The target is bacterial N-acylneuraminate cytidylyltransferase: MADEAEGTVLALIPARGGSKGVPGKNVREVAGKPLIAWTIEAARQATCIDRIVVSSDDAVILDVARAWGAETPFVRPAELARDETPGTDVVLHALQQLPGVAWVVLLQPTSPLRTAQDIDAAYALCQEKDAPACVSVTEVATPPWWMFRLSDEGRLRSFLPESERPQRRQEAPPLYALNGAVYVARADWLRRTRSFLTDETLAYVMPAERSIDIDTPLDLTTAACLLRERLPHGGA

The starting nanobody, numbered sequentially along its chain, is: QLQLVESGGGLVQAGGSMRLSCAASGTVSARNMGWHRQAPGKQRELVAKINKYMTYYDDSVKGRFTISRDNTKNTVYLQMNSLKVEDTAVYYCAALSRDPDTPPYWGQGTQVTVSS

Modelled complex:
Amino acid sequence: MADEAEGTVLALIPARGGSKGVPGKNVREVAGKPLIAWTIEAARQATCIDRIVVSSDDAVILDVARAWGAETPFVRPAELARDETPGTDVVLHALQQLPGVAWVVLLQPTSPLRTAQDIDAAYALCQEKDAPACVSVTEVATPPWWMFRLSDEGRLRSFLPESERPQRRQEAPPLYALNGAVYVARADWLRRTRSFLTDETLAYVMPAERSIDIDTPLDLTTAACLLRERLPHGGA
Amino acid sequence: QLQLVESGGGLVQAGGSMRLSCAASGTVSARNMGWHRQAPGKQRELVAKINKYMTYYDDSVKGRFTISRDNTKNTVYLQMNSLKVEDTAVYYCAALSRDPDTPPYWGQGTQVTVSS
Repeated sequence: MADEAEGTVLALIPARGGSKGVPGKNVREVAGKPLIAWTIEAARQATCIDRIVVSSDDAVILDVARAWGAETPFVRPAELARDETPGTDVVLHALQQLPGVAWVVLLQPTSPLRTAQDIDAAYALCQEKDAPACVSVTEVATPPWWMFRLSDEGRLRSFLPESERPQRRQEAPPLYALNGAVYVARADWLRRTRSFLTDETLAYVMPAERSIDIDTPLDLTTAACLLRERLPHGGA
Repeated sequence: QLQLVESGGGLVQAGGSMRLSCAASGTVSARNMGWHRQAPGKQRELVAKINKYMTYYDDSVKGRFTISRDNTKNTVYLQMNSLKVEDTAVYYCAALSRDPDTPPYWGQGTQVTVSS
């Protein structure tokens, strides 16, 4: 098998300390574990993952990551921990620090419902289709033709041309949005393209209930509920 | 082709200990190796795995089981402590593929029976 002769498959978990929507988000307890721990555990369970690294500028996050079994071989430079820092810059920095990585799997801690099976499936698609990248998506709940801007006076303004709107909402074609849960790329390809998103990139479709992205306290509540439903129904 | 042979199974009382061994016909040091188990009428499930960087344990065995390997003997071990009746199963050694659609190399299995 080709993967036995090649470099490692790296799970990279980016987690900066400065969260705007939910302070301390990455270490906030969700269903009995720190938010980041759900992602670390999914990566540990995944068959395709050899190595798990957390990239953070925050010492508390790094301590929590180590406690849950991730490596923290470097501290993310402050200039790469800003709100405007592209996510790919964080990944490329990690690849510079870590020799021998053949594939990188970017796993955002704000997608705690993404499973080990999702990680393996996205990786497997790249191998099966001989593709350099695969990213997870979910079907859009509101088609873009039913999205509007508001004028200063509060009037609806079309986002897309009205002439292109399907007659009924249910007649809109299926469309997909990035859910942020899994990004797989061959490391040499990512260094060259500096983007996960090209016309070579495959999509791995995930259901809405595993696609929750944590931005608000409501998102935390929803995710906690769904994570608790996964726990074994113990006798006591 | 890689051959895996499990040994060390048998009958043990609840609360007891047992060590399973998996002898490989080739090098295991660069491989993702695992122990799986299958109780009667149930699907085979991953119990533990080991590679160069990390180990993984299913929640049902965490703290009680330890996976290890001896690369000079091409052997993987599963130390099982504080055994429960629920641990009764056939235990299989596996050389795991990074591609989940590629079947593992499986051993033939060894029976572990935990009596109350």

All structures and binding effects described here are predicted by computation rather than measured in a laboratory.

## Y53D/M54F

In the binder's CDR2, Y53 rests against target T8, D50 and R51, and M54 against target R44, I49, D50 and I52. Is the Y53D/M54F mutant predicted to bind more strongly?

No, it appears to bind far more weakly, with no reliable placement on the target. Aspartate may be repelled by target D50, and phenylalanine may fit poorly where flexible methionine sits.

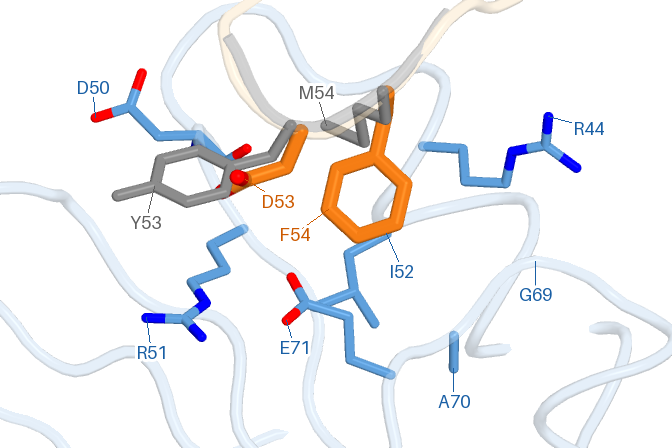
Y53D/M54F is laid onto the earlier pose, with old side chains gray, new ones orange and target residues, including R44, D50 and R51, blue. Dashes in these pictures mark polar contacts in a single prediction; the text goes by what most predictions agree on, which may be fewer bonds.

## L96R/P104A

In CDR3, L96 grazes target T47, while P104 has no lasting contact. Is L96R/P104A predicted to enhance affinity, reduce it or be neutral?

It enhances predicted affinity and becomes the best design so far. R96 only brushes target T47, C48 and Y123, and A104 stays clear, but the pose shifts. Binder R31 gains hydrogen bonds to the backbone of target E4, E6 and G7, which may outweigh losses such as binder K62's salt bridge to target E41. Neither mutation can be credited alone.

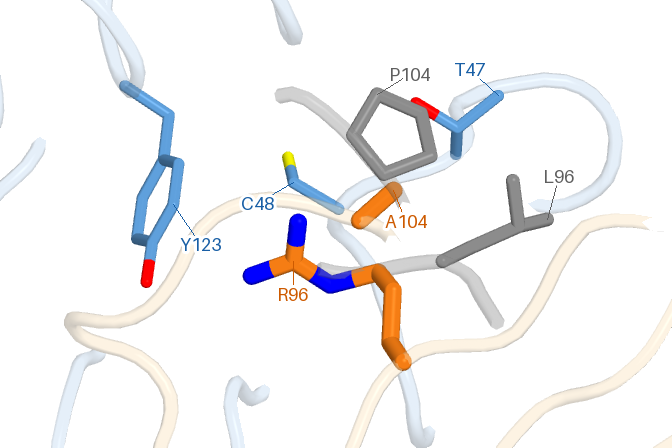
L96R/P104A is shown with target T47, C48 and Y123, the old binder laid onto the new pose.

## K49L/N51R

In CDR2, K49 hydrogen-bonds to the target backbone at R44 and A46, and N51 does so at D50. How would K49L/N51R change the modelled interaction?

It would weaken it greatly, leaving no dependable pose. Leucine's side chain cannot donate hydrogen bonds, and arginine may be too long to replace asparagine here.

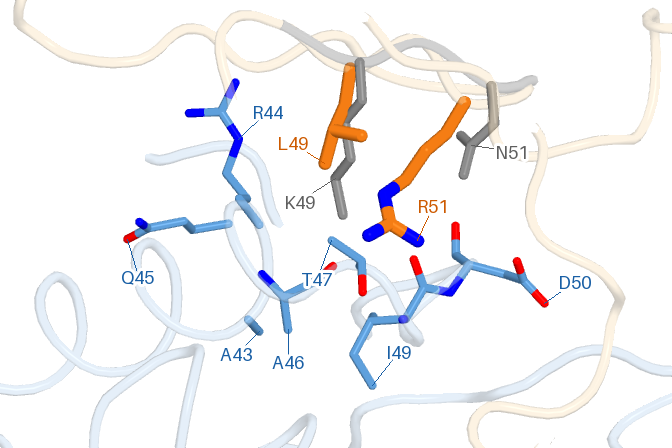
K49L/N51R is overlaid on the earlier pose beside target R44, A46 and D50.

## P100Q

P100 in CDR3 lies against target G7 and W103, and its backbone hydrogen-bonds to target Y123. In the model, does P100Q tighten or loosen the complex?

It loosens the modelled complex severely, and the binder's position becomes uncertain. Proline probably supplies both a compact nonpolar surface and a restraint on the loop's shape.

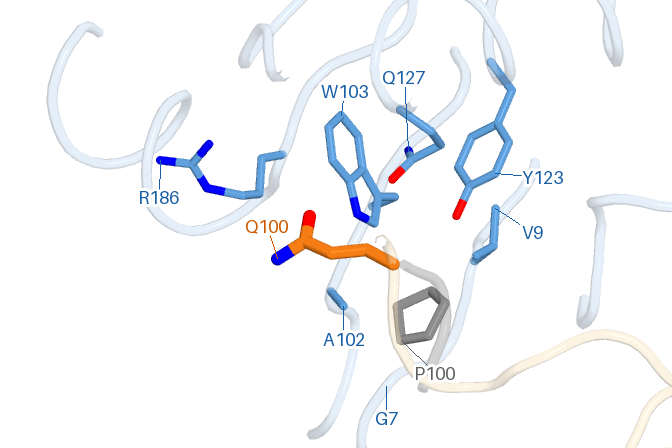
P100Q is superimposed on the earlier pose near target G7, W103 and Y123.

## Y56P

Y56 in CDR2 leans on R44 and Q45 of a target helix. Is the Y56P mutant expected to bind more strongly?

No, predicted binding is far weaker. P56 reaches only target R44, and binder K49 and T55 lose their hydrogen bonds to that residue. Proline likely distorts the neighbouring backbone as well as removing the aromatic surface.

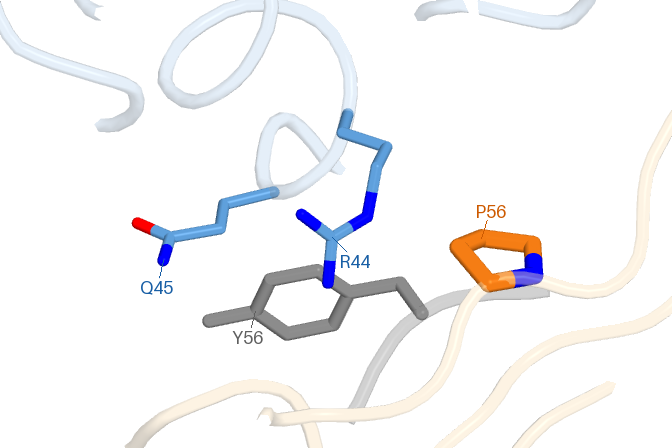
Y56P is shown beside target R44 and Q45.

## R31F

R31 in CDR1 bonds to the backbone of target E4, E6 and G7 and forms a salt bridge with target D50. Does R31F raise computed affinity, lower it or leave it alone?

It lowers computed affinity sharply. F31 finds no stable partner, the pose shifts, and binder N32 loses its hydrogen bond to target D50. This acidic patch seems to suit a positive hydrogen-bond donor much better than a nonpolar ring.

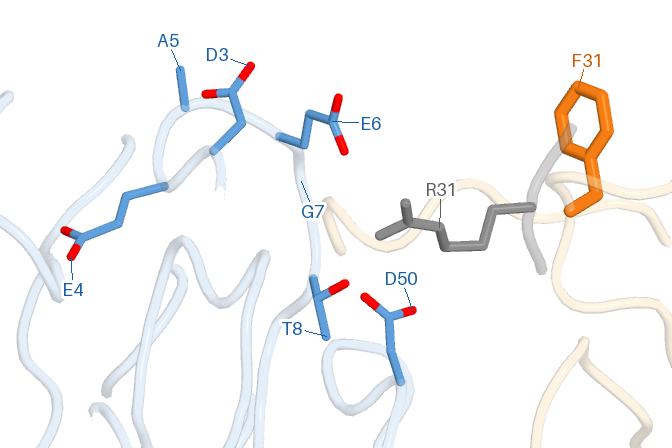
R31F appears with target E4, E6, G7 and D50.

## N51T

Binder N51 hydrogen-bonds to the backbone of target D50. What would N51T do to the predicted interaction?

It would strengthen it, and this mutant becomes the best design so far. T51 keeps the bond and also nestles against target D50, suggesting that a short, branched polar side chain fills the space better. Binder R96 gains a hydrogen bond to target T47, while binder R31 trades its backbone partners E4 and E6 for target C48.

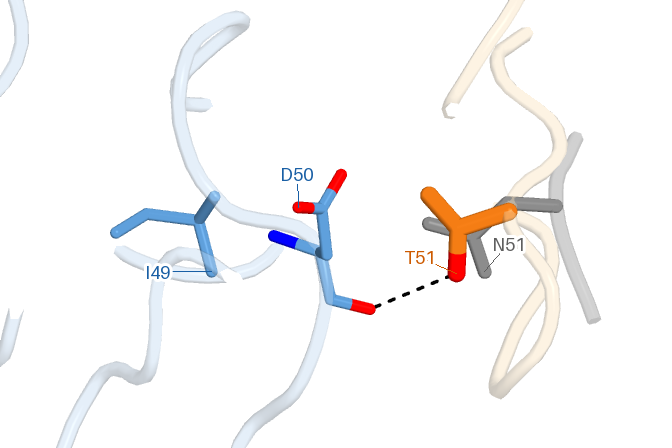
N51T is drawn next to target I49 and D50.

## Y53L

Binder Y53 now lies against R51 on a target strand. Does Y53L make the modelled complex tighter or looser?

It makes it much looser in the model, with no credible bound arrangement. A flat aromatic ring may lie along the target's arginine in a way branched leucine cannot.

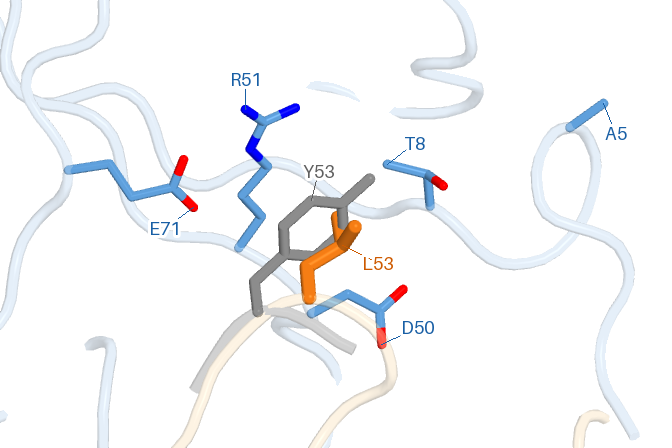
Y53L is shown among target T8, D50 and R51.

## K52E/R98S

K52 in CDR2 skims target E4, and R98 in CDR3 skims target E4, E6 and G7. Is K52E/R98S predicted to improve binding?

No, the mutant appears to bind more weakly. Both new residues remain peripheral, and the salt bridge to target D50 passes from binder R31 to R96. Making the binder more negative beside the target's acidic N-terminus is a plausible cause.

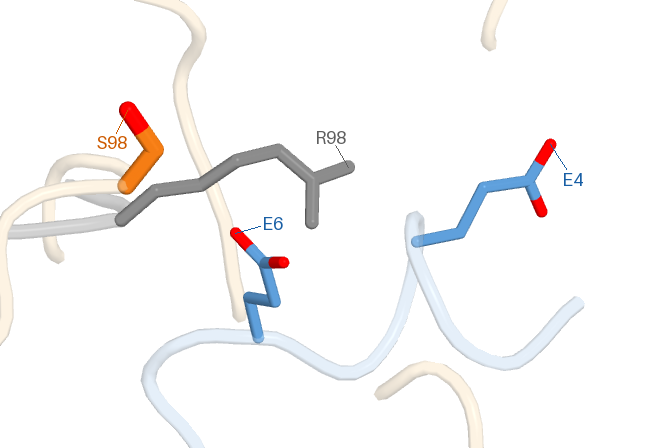
R98S is pictured with target E4 and E6.

## Y53Q/Y56L

Binder Y53 contacts target R51, and binder Y56 covers target R44 and Q45. Is Y53Q/Y56L expected to be affinity-enhancing, affinity-reducing or neutral?

It is predicted to be strongly affinity-reducing, and no trustworthy pose emerges. Losing both rings probably removes broad contact with the target's arginines, though each mutation's share is unknown.

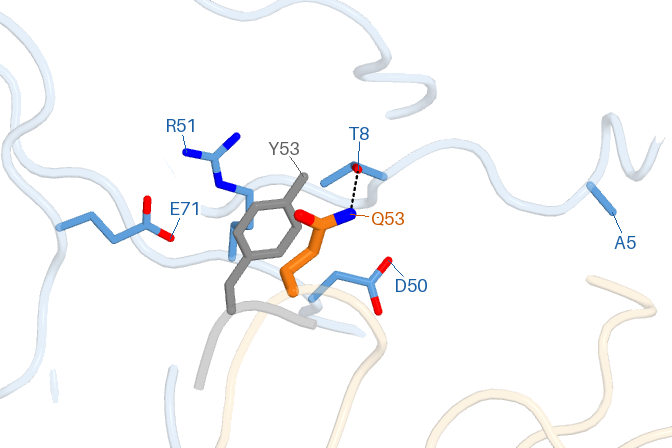
Y53Q appears near target T8, D50 and R51.

## K49W/R98K

Binder K49 now bonds to the backbone of target R44, A46 and I49, while binder R98 lightly meets target E4, E6 and G7. How would K49W/R98K affect computed binding?

It would weaken it drastically, leaving the binder without a clear placement. R98K preserves the charge, so suspicion falls on tryptophan, which is bulky and cannot bond to several carbonyls as lysine does. The pair does not isolate that effect.

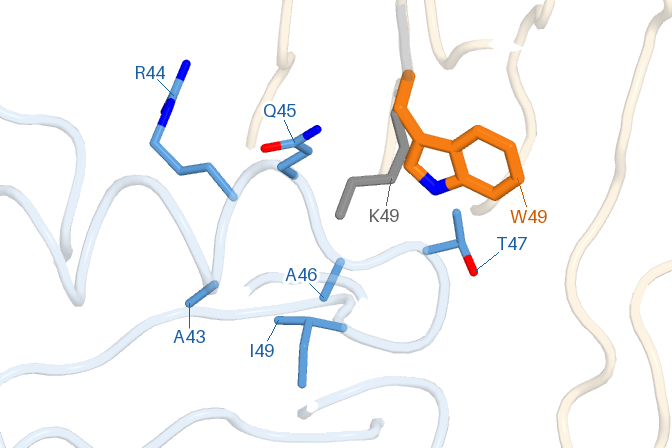
K49W is laid onto the earlier pose by target R44, A46 and I49.

## K49Q/D101N

Binder K49 holds the same stretch of target backbone, and D101 in CDR3 grazes target W103 and Q127. Does K49Q/D101N tighten or loosen the predicted complex?

It loosens the predicted complex greatly, and the pose is unresolved. Glutamine is polar but neutral, so the target's carbonyls may need a positive charge, although D101N could also contribute.

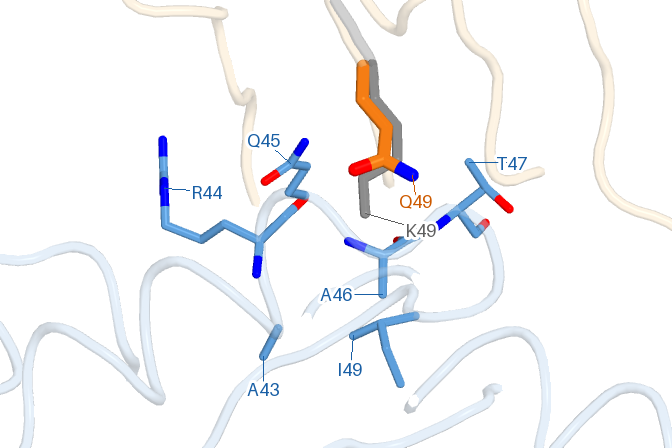
K49Q is overlaid on the earlier pose with target R44, A46 and I49.

## K49W/M54W

Near binder K49 and its backbone bonds, binder M54 fits against target R44, I49, D50 and I52. Is the K49W/M54W mutant predicted to bind more tightly?

No, it appears to bind far more weakly and cannot be placed with confidence. Two large, rigid rings probably crowd this closely fitted patch, besides removing lysine's bonds.

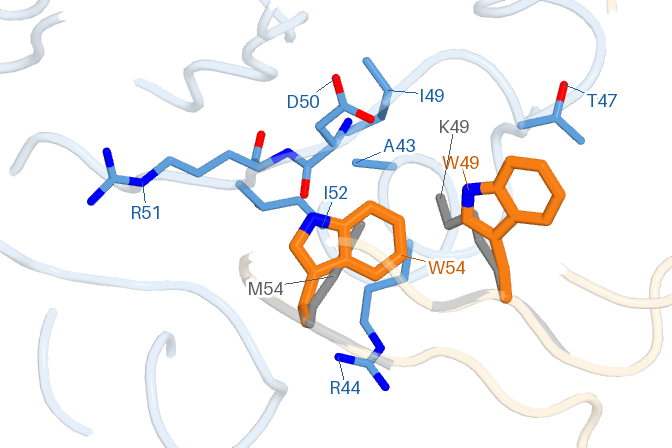
K49W/M54W is superimposed on the earlier pose near target R44, I49, D50 and I52.

## Y53F/D101S

Binder Y53 rests on target R51, while binder D101 only brushes target W103 and Q127. Does Y53F/D101S enhance, reduce or preserve modelled affinity?

It enhances modelled affinity and becomes the best design so far. F53 contacts both D50 and R51 of the target, and S101 just skims target Q127. The ring appears sufficient without its hydroxyl, and shedding a negative charge may help near an acidic surface. Either mutation could account for the gain.

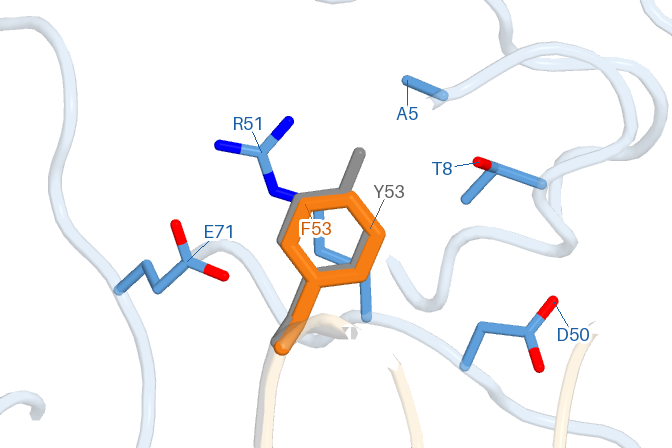
Y53F is drawn with target T8, D50 and R51.

## K49R/R98Q

Binder K49 bonds to the target backbone at R44, A46 and I49, and binder R98 now does so at E6. How would K49R/R98Q alter the predicted interaction?

It likely wouldn't change it, so neither mutation is kept. R49 retains lysine's bonds and adds one to target A43, while Q98 loses the bond to target E6. Arginine seems a workable substitute for lysine, and gains and losses may cancel.

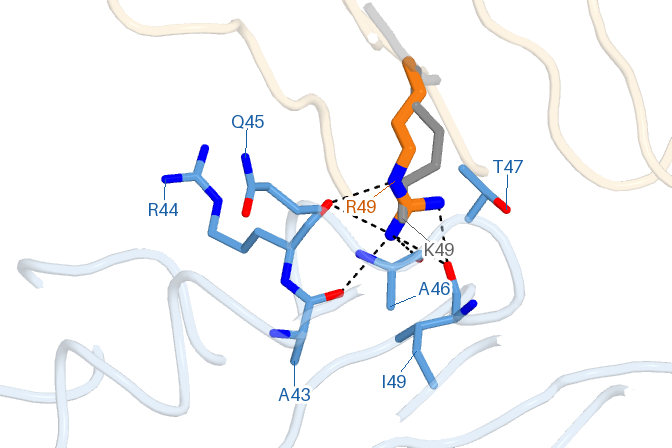
K49R is shown beside target A43, R44, A46 and I49.

## K49D/K52V

Binder K49 engages the backbone of target R44, A46 and I49, whereas binder K52 now has no persistent contact. In the model, does K49D/K52V tighten or loosen the complex?

It loosens the modelled complex severely, leaving no convincing pose. Aspartate is short and negative, and so is probably a poor partner for carbonyl oxygens, though a cost from K52V cannot be excluded.

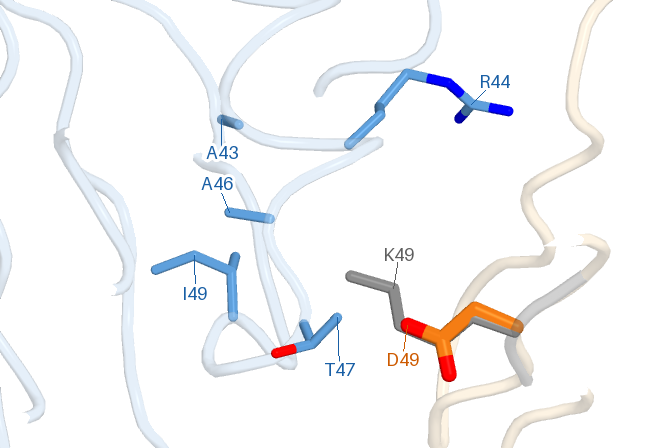
K49D is laid onto the earlier pose near target R44, A46 and I49.

## N32L/Y56N

N32 in CDR1 hydrogen-bonds to target D50 and the backbone of target T47, while binder Y56 covers target R44 and Q45. Is N32L/Y56N predicted to strengthen binding?

No, the mutant appears to bind more weakly. L32 makes only glancing contacts, and binder R31 loses its salt bridge with target D50 to binder R96. N56 hydrogen-bonds to target R44 but leaves Q45, and the new bonds apparently fail to repay the losses.

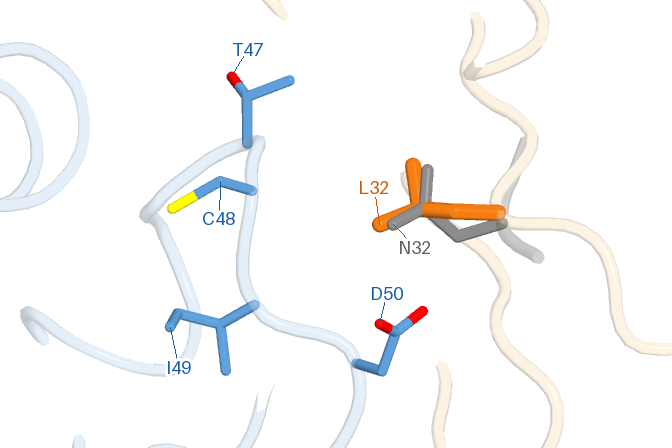
N32L is pictured with target T47, C48, I49 and D50.

## The best design and what the target favors

The best design overall carries N51T/Y53F/L96R/D101S/P104A. It has a confidently modelled interface and is predicted to bind far better than the start.

Its sequence is: QLQLVESGGGLVQAGGSMRLSCAASGTVSARNMGWHRQAPGKQRELVAKITKFMTYYDDSVKGRFTISRDNTKNTVYLQMNSLKVEDTAVYYCAARSRDPSTPAYWGQGTQVTVSS

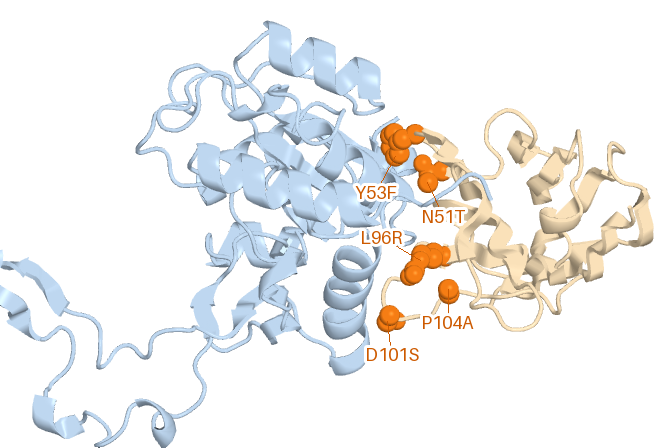
The final complex shows the target in pale blue and the binder in pale orange, with side chains that differ from the start as orange spheres.

What does this target want from a binder? The predictions favor hydrogen bonds to its exposed backbone from R44 to D50. On the binder, that means lysine or arginine at 49, a small polar residue at 51 (threonine over asparagine), and R31 and N32, which also engage the side chain of target D50. Binder R96 adds bonds to target T47.

Around this polar core, they favor an aromatic ring at binder position 53 against target R51, with binder M54 and Y56 against target R44. Binder P100 is worth keeping, perhaps for loop shape. They disfavor neutral or acidic residues at binder position 49, a nonpolar ring at 31, proline at 56, loss of the ring at 53 and, more tentatively, added negative charge near the target's acidic residues.